The target was CIC11C00000002509 from [Candida] intermedia, possibly a single domain of it: MDAASVRVNSTTLREFAGRIVRVVGKVESFDGASELARLNAGGPVDVLVPPGSHLEEGKIYEIIGKASVSDFKINAYSMLEVSDNTNLDVANKLATYVQKVPELFYST

The starting binder was a nanobody, numbered here sequentially along the chain: QVQLQESGGGLVQAGGSLRLSCAASGTSDTFMYMGWYRQAPGKERELVAGIYRDGNPFYADSVKSRFTISRDNAKNTVYLQMNSLKPEDTAVYYCAARSFEEPYYLYWGQGTQVTVSS

The two are predicted to dock like this:
């Protein structure tokens, strides 16, 4: 069972810096020199991956990791390829709505 | 000072088995992932297997089903069980670990030789 994680996308990520976050996105590029995968999750999100690992461009992943307080890179501790039929629009809207209507998603 | 120390390498005949261990010391950090990499003479270092903090492993295709990675978080140690060894597996095997805390340092061990004779 994962530690408590907050669902985010590119536009909400910075408000959860330092936290364990969960993001669903499509891989747009991979830079082996910096060990970063760039995902599209309502905008760009950068994920630190283990050296030599390779995320397939165009595939959709669910990432759980710790968001950097300084540059918001996600240090991943779980990466799961999900179906190509995954509805990214719904995932991004859920992440956005958590921020815009906190009363519906958080309680005292 | 963080140090990763590999052990368990050696000479083995094809079809045999070896178990590598890598213990981390000098830190209270619990790593986001630990893994094994190898480098054969004249080749680039390549991923062999890794394991995330939540226990989920990942493997290079060339070793899938033959190698098993595991970790003991209480001992800050990662293991690689290598079965059905082939001469192509001959390499120096390096342990690597990525820190949990920022700035997310990547640490490397000094390596252990694995030699598989035909």
């Amino acid at each position: 069972m994962d530690a408590a994680s907050v669902r985010v996308n590119s536009t909400t990520l910075r408000e959860f810096a330092g936290r364990i976050v969960r993001v669903v996105g499509k891989v747009e590029s991979f830079d082996g020199a910096s060990e970063l995968a760039r995902l599209n999750a309502g905008g760009p999100v950068d994920v630190l991956v283990p050296p030599g690992s390779h995320l397939e461009e165009g595939k959709i992943y669910e990432i759980i990791g710790k968001a950097s307080v300084s540059d918001f890179k996600i240090n991943a501790y779980s990466m799961l390829e999900v179906s190509d039929n995954t509805n990214l629009d719904v995932a991004n809207k859920l992440a956005t709505y958590v921020q815009k209507v906190p009363e519906l998603f958080y309680s005292t | 000072q963080v140090q990763l120390q590999e052990s368990g390498g050696g000479l083995v005949q094809a079809g045999g088995s070896l178990r590598l261990s890598c213990a981390a010391s000098g830190t209270s950090d619990t790593f986001m992932y630990m893994g094994w990499y190898r480098q054969a003479p004249g080749k680039e270092r390549e991923l062999v297997a890794g394991i995330y903090r939540d226990g989920n492993p990942f493997y290079a295709d060339s070793v899938k089903s033959r190698f098993t990675i595991s970790r003991d978080n209480a001992k800050n140690t990662v293991y690689l069980q290598m079965n059905s060894l082939k001469p192509e597996d001959t390499a120096v095997y390096y342990c690597a670990a990525r820190s949990f805390e920022e700035p997310y340092y990547l640490y490397w061990g000094q390596g252990t030789q694995v030699t598989v004779s035909s």

The site spanned several target strands and the loops beside them. The target's Val49–Gly52 loop met binder Tyr33, Tyr37, Leu47, Phe58 and Leu106, while binder Met32, Tyr52 and Asp54 lay against target Tyr77. CDR3 reached across target Ile20, Leu48, Ser68 and Asn75 and made two salt bridges, binder Arg98 to target Glu35 and binder Glu101 to target Lys66. All structures and binding outcomes here were computed, not measured.

## Trial 1: three acidic residues

The Asp54Gly, Glu101Asp and Glu102Asp variant was predicted to bind far more weakly than the starting design. It could not be placed reliably on the target. Glu102 had hydrogen-bonded to target Ser68 and the Val69 backbone, which a shorter acid may not reach, though the other changes could also have contributed.

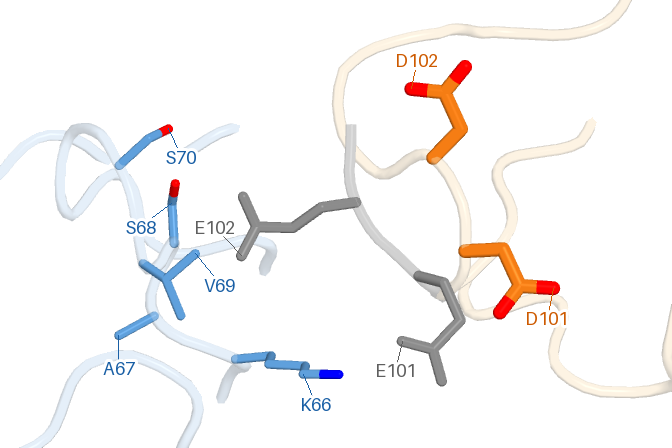
Glu102Asp and Glu101Asp, overlaid on the earlier pose near target Lys66, Ser68 and Val69, with old side chains gray, new ones orange and target residues blue. Only one of the repeated predictions is pictured each time, with dashes for its possible hydrogen bonds; the text counts only contacts that most of the models share.

## Trial 2: both ends of CDR3

With Ser99Asp and Leu106Thr, predicted recognition was poorer. Position 99 kept its backbone hydrogen bond to target Asn75, but Thr106 only grazed target Glu35 and Pro51, where leucine had packed against the proline. That lost hydrophobic contact seemed the likelier cost. Binder Tyr33 also lost its hydrogen bond to the target Val49 backbone.

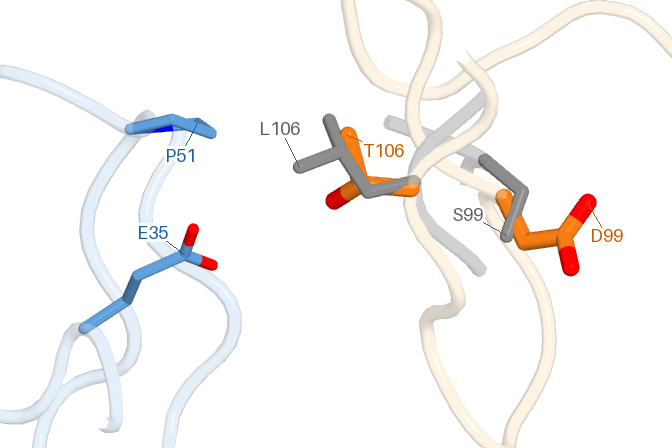
Leu106Thr and Ser99Asp, with target Glu35 and Pro51.

## Trial 3: positions 33, 102 and 106

Introducing Tyr33Ile, Glu102Asp and Leu106Ile sharply lowered predicted binding. No dependable pose emerged. Tyr33 and Leu106 had both rested on target Pro51, and branched isoleucines may fit there poorly, but Glu102 was also shortened again.

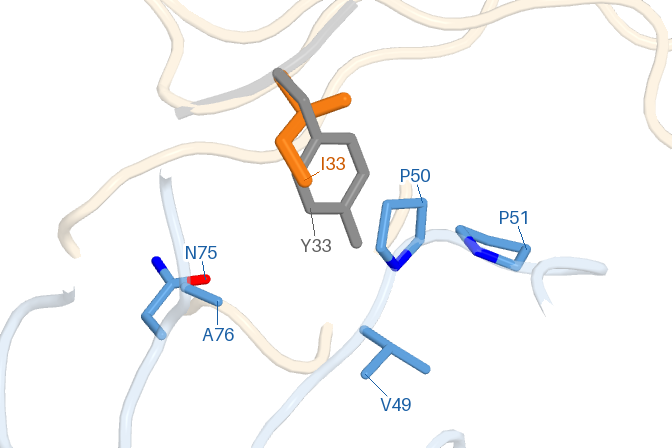
Tyr33Ile, overlaid on the earlier pose beside target Val49, Pro50 and Pro51.

## Trial 4: around the prolines

Against the starting design, the Phe58Leu and Leu106Tyr variant was a far weaker predicted binder. Its placement was uncertain. Phe58 had covered target Pro50 and Leu106 target Pro51, so losing one ring or crowding in another may have spoiled the fit.

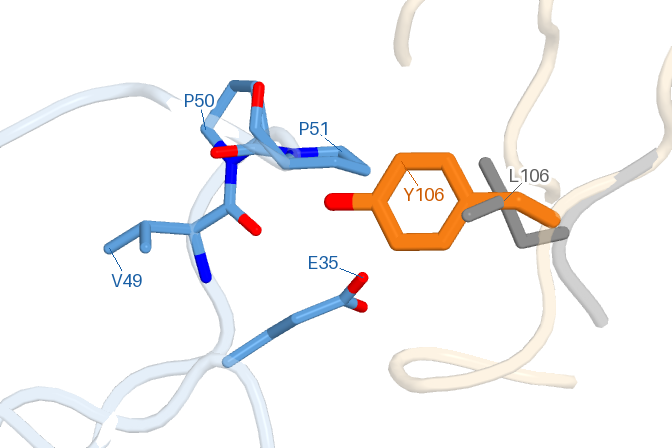
Leu106Tyr, overlaid on the earlier pose near target Glu35 and Pro51.

## Trial 5: positions 53 and 101

With Arg53Leu and Glu101Asp, predicted recognition was better, and both changes were carried forward. Leu53 packed against target Tyr77, which arginine had hardly reached, and Asp101 kept the salt bridge to target Lys66. Binder Asp54 gained a backbone hydrogen bond to target Tyr77 and contact with Ser78, and binder Arg98 bonded to the target Val49 backbone, although binder Tyr33 and Tyr52 lost some contacts. Closer seating of CDR2 against the strand plausibly explained the gain.

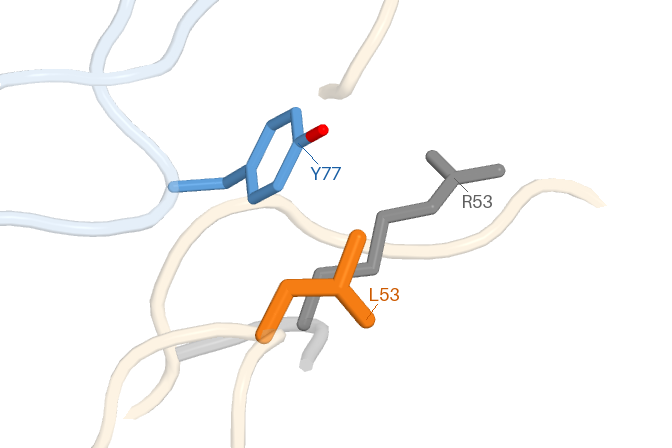
Arg53Leu beside target Tyr77.

## Trial 6: positions 54, 58 and 102

Introducing Asp54Leu, Phe58Tyr and Glu102Asn left predicted binding far below the best design so far. The model found no convincing pose. Leucine could not reproduce Asp54's side-chain hydrogen bond to target Ser78, and asparagine offered less reach toward target Ser68, so either may have hurt.

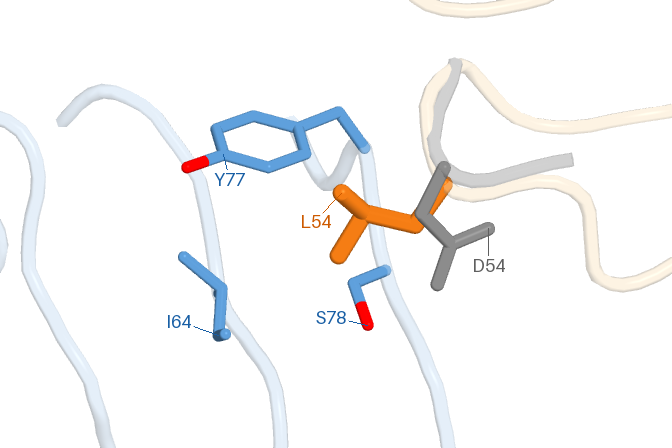
Asp54Leu, overlaid on the earlier pose near target Tyr77 and Ser78.

## Trial 7: positions 54, 102 and 104

The Asp54Gly, Glu102Ala and Tyr104Lys variant was expected to bind far more weakly than the best design so far. It had no reliable placement. Two hydrogen-bonding acids were gone, and a charged lysine replaced the ring lying on target Leu48, Ser68 and Asn75.

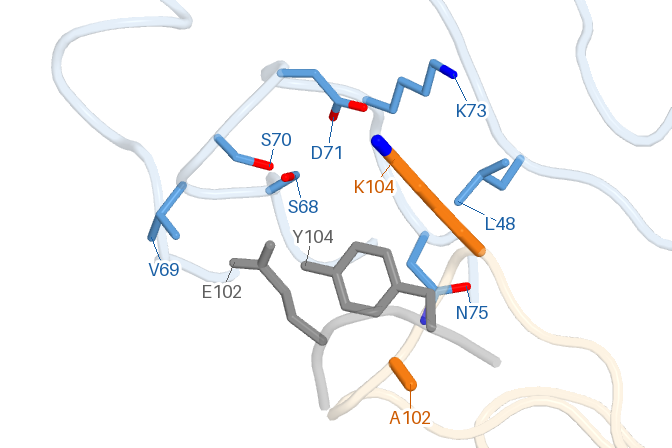
Tyr104Lys and Glu102Ala, overlaid on the earlier pose near target Leu48, Ser68 and Asn75.

## Trial 8: positions 52 and 99

With Tyr52Met and Ser99Asp, predicted recognition improved, giving a new best design so far. Met52 kept tyrosine's contacts with target Pro50, Tyr77 and Met79 and added Ala76, while binder Phe58 gained target Ser53. Asp99 simply retained the backbone bond to target Asn75, so the flexible methionine, settling into a hydrophobic patch, was the likelier contributor.

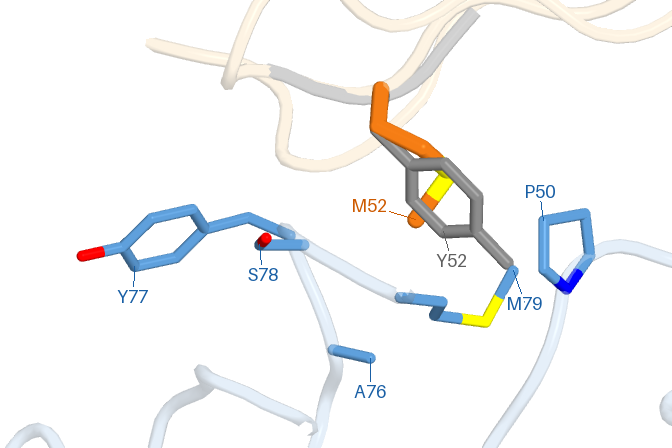
Tyr52Met among target Pro50, Ala76, Tyr77 and Met79.

## Trial 9: positions 58, 101 and 106

Introducing Phe58Trp, Asp101Glu and Leu106Val greatly reduced predicted binding. No trustworthy pose resulted. Glu101 had bridged to target Lys66 before, so suspicion fell more on the bulkier ring at target Pro50 or the smaller side chain at Pro51.

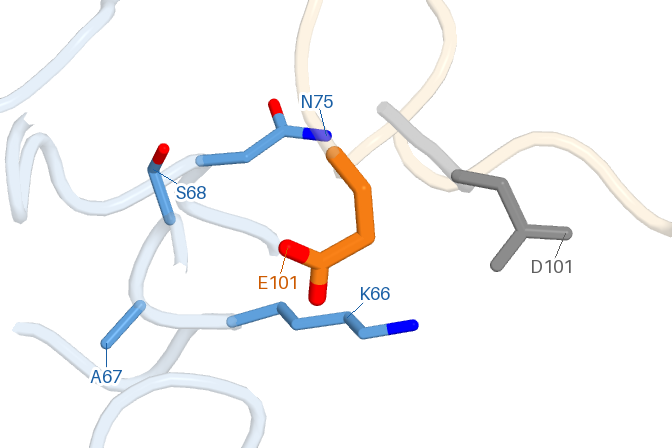
Asp101Glu, overlaid on the earlier pose near target Lys66.

## Trial 10: positions 58 and 106

The Phe58Ile and Leu106Arg variant was a far weaker predicted binder than the best design so far. Its pose was unresolved. Removing the ring from target Pro50 and Ser53 and putting a charge against Pro51 could each have disrupted the packing.

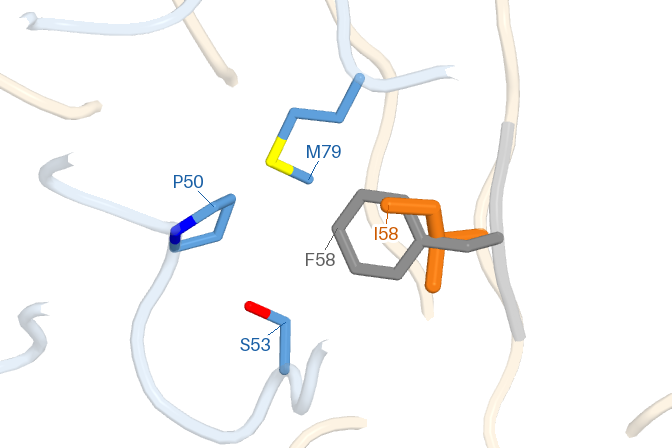
Phe58Ile, overlaid on the earlier pose near target Pro50 and Ser53.

## Trial 11: positions 101 and 106

With Asp101Gly and Leu106Val, predicted recognition was much poorer. Val106 still packed against target Pro51, but Gly101 made no stable contact, and binder Phe58 lost target Ser53. The missing salt bridge to target Lys66 was the most plausible cause.

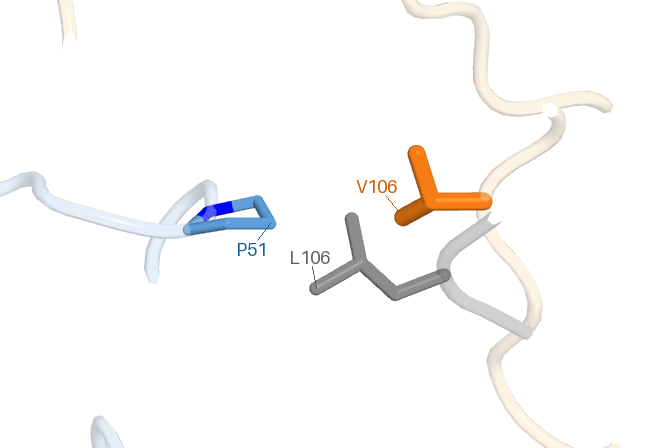
Leu106Val against target Pro51.

## Trial 12: positions 52 and 104

Introducing Met52Ile and Tyr104Ser lowered predicted binding steeply. The binder could not be positioned with confidence. Serine was probably too small to cover target Leu48, Ser68 and Asn75, and isoleucine may have lacked methionine's reach between target Pro50 and Met79.

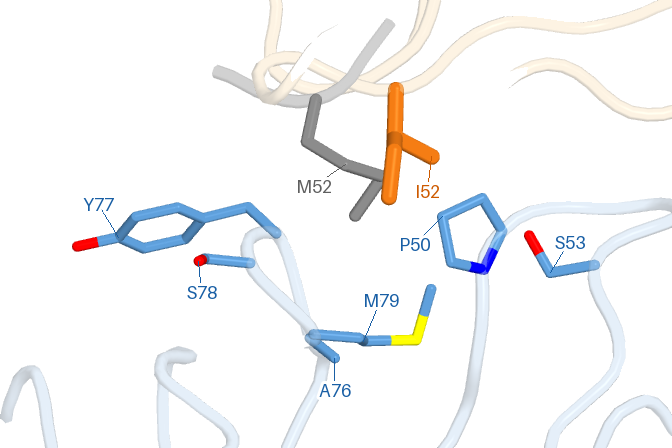
Met52Ile near target Pro50, Ala76, Tyr77 and Met79.

## Trial 13: positions 52, 101 and 102

The Met52Tyr, Asp101Leu and Glu102Tyr variant was predicted to bind far more weakly than the best design so far. It gave no credible pose. Tyr52 had been accommodated earlier, which pointed toward losing the two acids that engaged target Lys66, Ser68 and Val69.

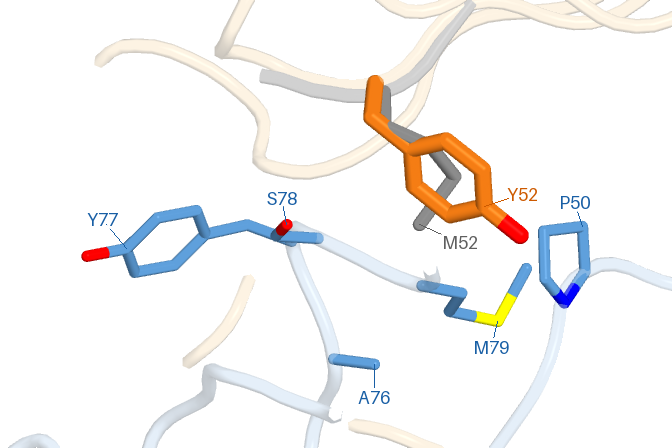
Met52Tyr, overlaid on the earlier pose near target Pro50, Tyr77 and Met79.

## Trial 14: positions 53 and 100

With Leu53Arg and Phe100Tyr, predicted recognition was far poorer. Arg53 still packed against target Tyr77, while Tyr100 kept target Lys66 but lost Ile20. A hydroxyl may be unwelcome at that hydrophobic spot, though this small shift in contacts hardly explained so large a drop.

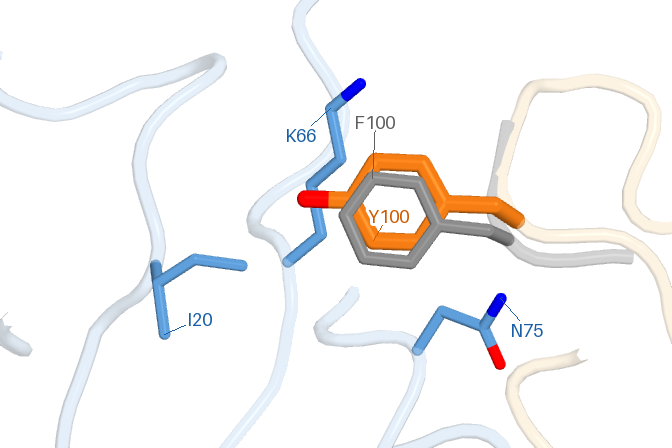
Phe100Tyr with target Ile20, Lys66 and Asn75.

## Trial 15: positions 33 and 100

Introducing Tyr33Lys and Phe100Ile cut predicted binding severely. The pose was again uncertain. Both changes removed aromatic rings, one from target Pro50 and the other from target Ile20 and Lys66, and their effects could not be separated.

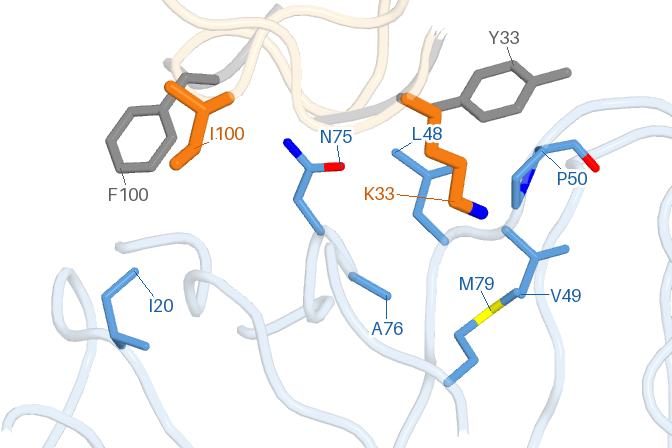
Tyr33Lys and Phe100Ile, overlaid on the earlier pose near target Ile20 and Pro50.

## Trial 16: positions 32, 99 and 104

The Met32Ser, Asp99Glu and Tyr104Phe variant was predicted to bind more tightly than the best design so far, and replaced it. Ser32 hydrogen-bonded to target Asn75, where methionine had only packed, and Glu99 kept its backbone bond there. Phe104 gave up hydrogen bonds to the target Lys66 and Ser68 backbone but held its packing and added Lys66, suggesting that the ring mattered more than the hydroxyl. Binder Tyr33 regained target Pro51, and binder Phe100 reached target Tyr77. No single change could be credited.

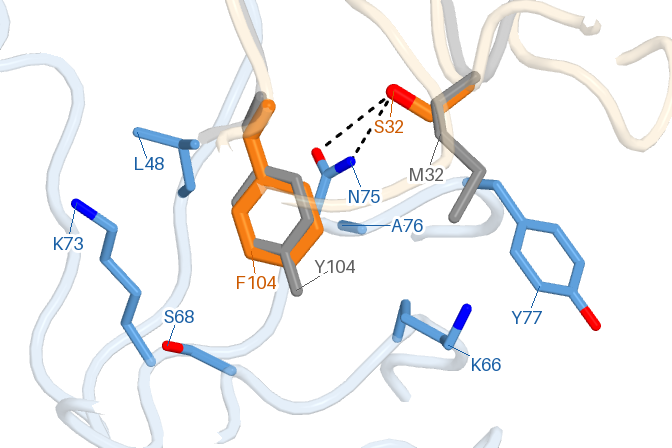
Tyr104Phe and Met32Ser with target Leu48, Lys66, Ser68, Asn75 and Tyr77.

## Trial 17: positions 58, 98 and 102

With Phe58Asp, Arg98Met and Glu102Arg, predicted recognition was far worse. No reliable complex emerged. The changes put an acid beside target Pro50, removed the partner of target Glu35 and reversed the charge facing target Ser68, any of which might have sufficed.

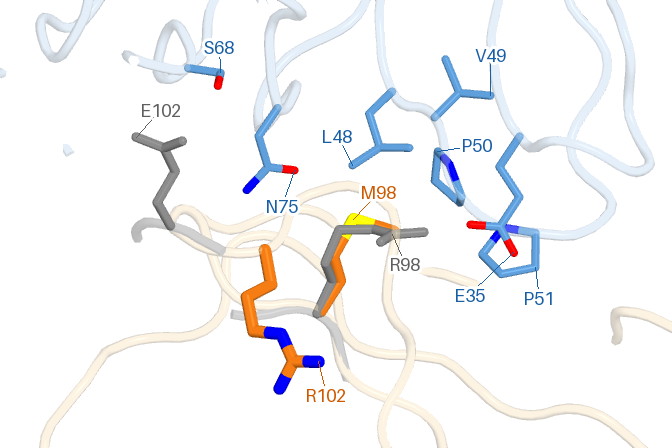
Arg98Met and Glu102Arg, overlaid on the earlier pose near target Glu35, Leu48 and Ser68.

## Trial 18: positions 32 and 100

Introducing Ser32Met and Phe100Asp lowered predicted binding greatly. Met32 reverted to packing against target Asn75 without a hydrogen bond. Asp100 made a backbone hydrogen bond to target Lys66 but lost the one to Asn75 and all packing on Ile20, Lys66 and Tyr77, probably the larger cost.

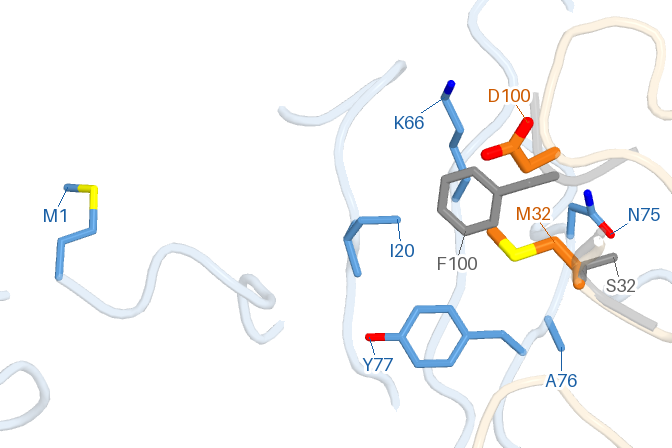
Ser32Met and Phe100Asp with target Ile20, Lys66, Asn75 and Tyr77.

## The final design

The best design overall came from trial 16, carrying Met32Ser, Tyr52Met, Arg53Leu, Ser99Glu, Glu101Asp and Tyr104Phe. It had a confidently modelled interface and far better predicted binding than the start: QVQLQESGGGLVQAGGSLRLSCAASGTSDTFSYMGWYRQAPGKERELVAGIMLDGNPFYADSVKSRFTISRDNAKNTVYLQMNSLKPEDTAVYYCAAREFDEPFYLYWGQGTQVTVSS

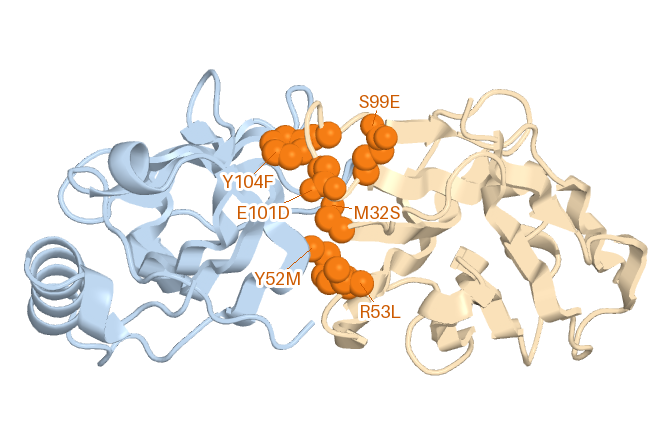
The final complex, with the target pale blue, the binder pale orange and side chains that differ from the start as orange spheres.

Because changes always came in groups, the preferences at individual positions remained inferences. The predictions favored hydrophobic cover for the target's Pro50 and Pro51, from binder Tyr33, Tyr37, Phe58 and Leu106. Along target Ala76–Met79, they favored a flexible Met52, a nonpolar Leu53 and a hydrogen-bonding Asp54. Phenylalanines suited binder position 100, over target Ile20, and position 104, over target Leu48.

The favored polar partners were binder Arg98 for target Glu35, an acid at 101 for target Lys66, a full-length Glu102 for target Ser68 and Val69, and a small Ser32 for target Asn75. Binder position 99 bonded through its backbone and accommodated serine, aspartate or glutamate. The predictions argued against removing either salt bridge, shortening Glu102, disturbing Phe58 or Leu106, and putting small or charged side chains in place of the rings at 33, 100 and 104.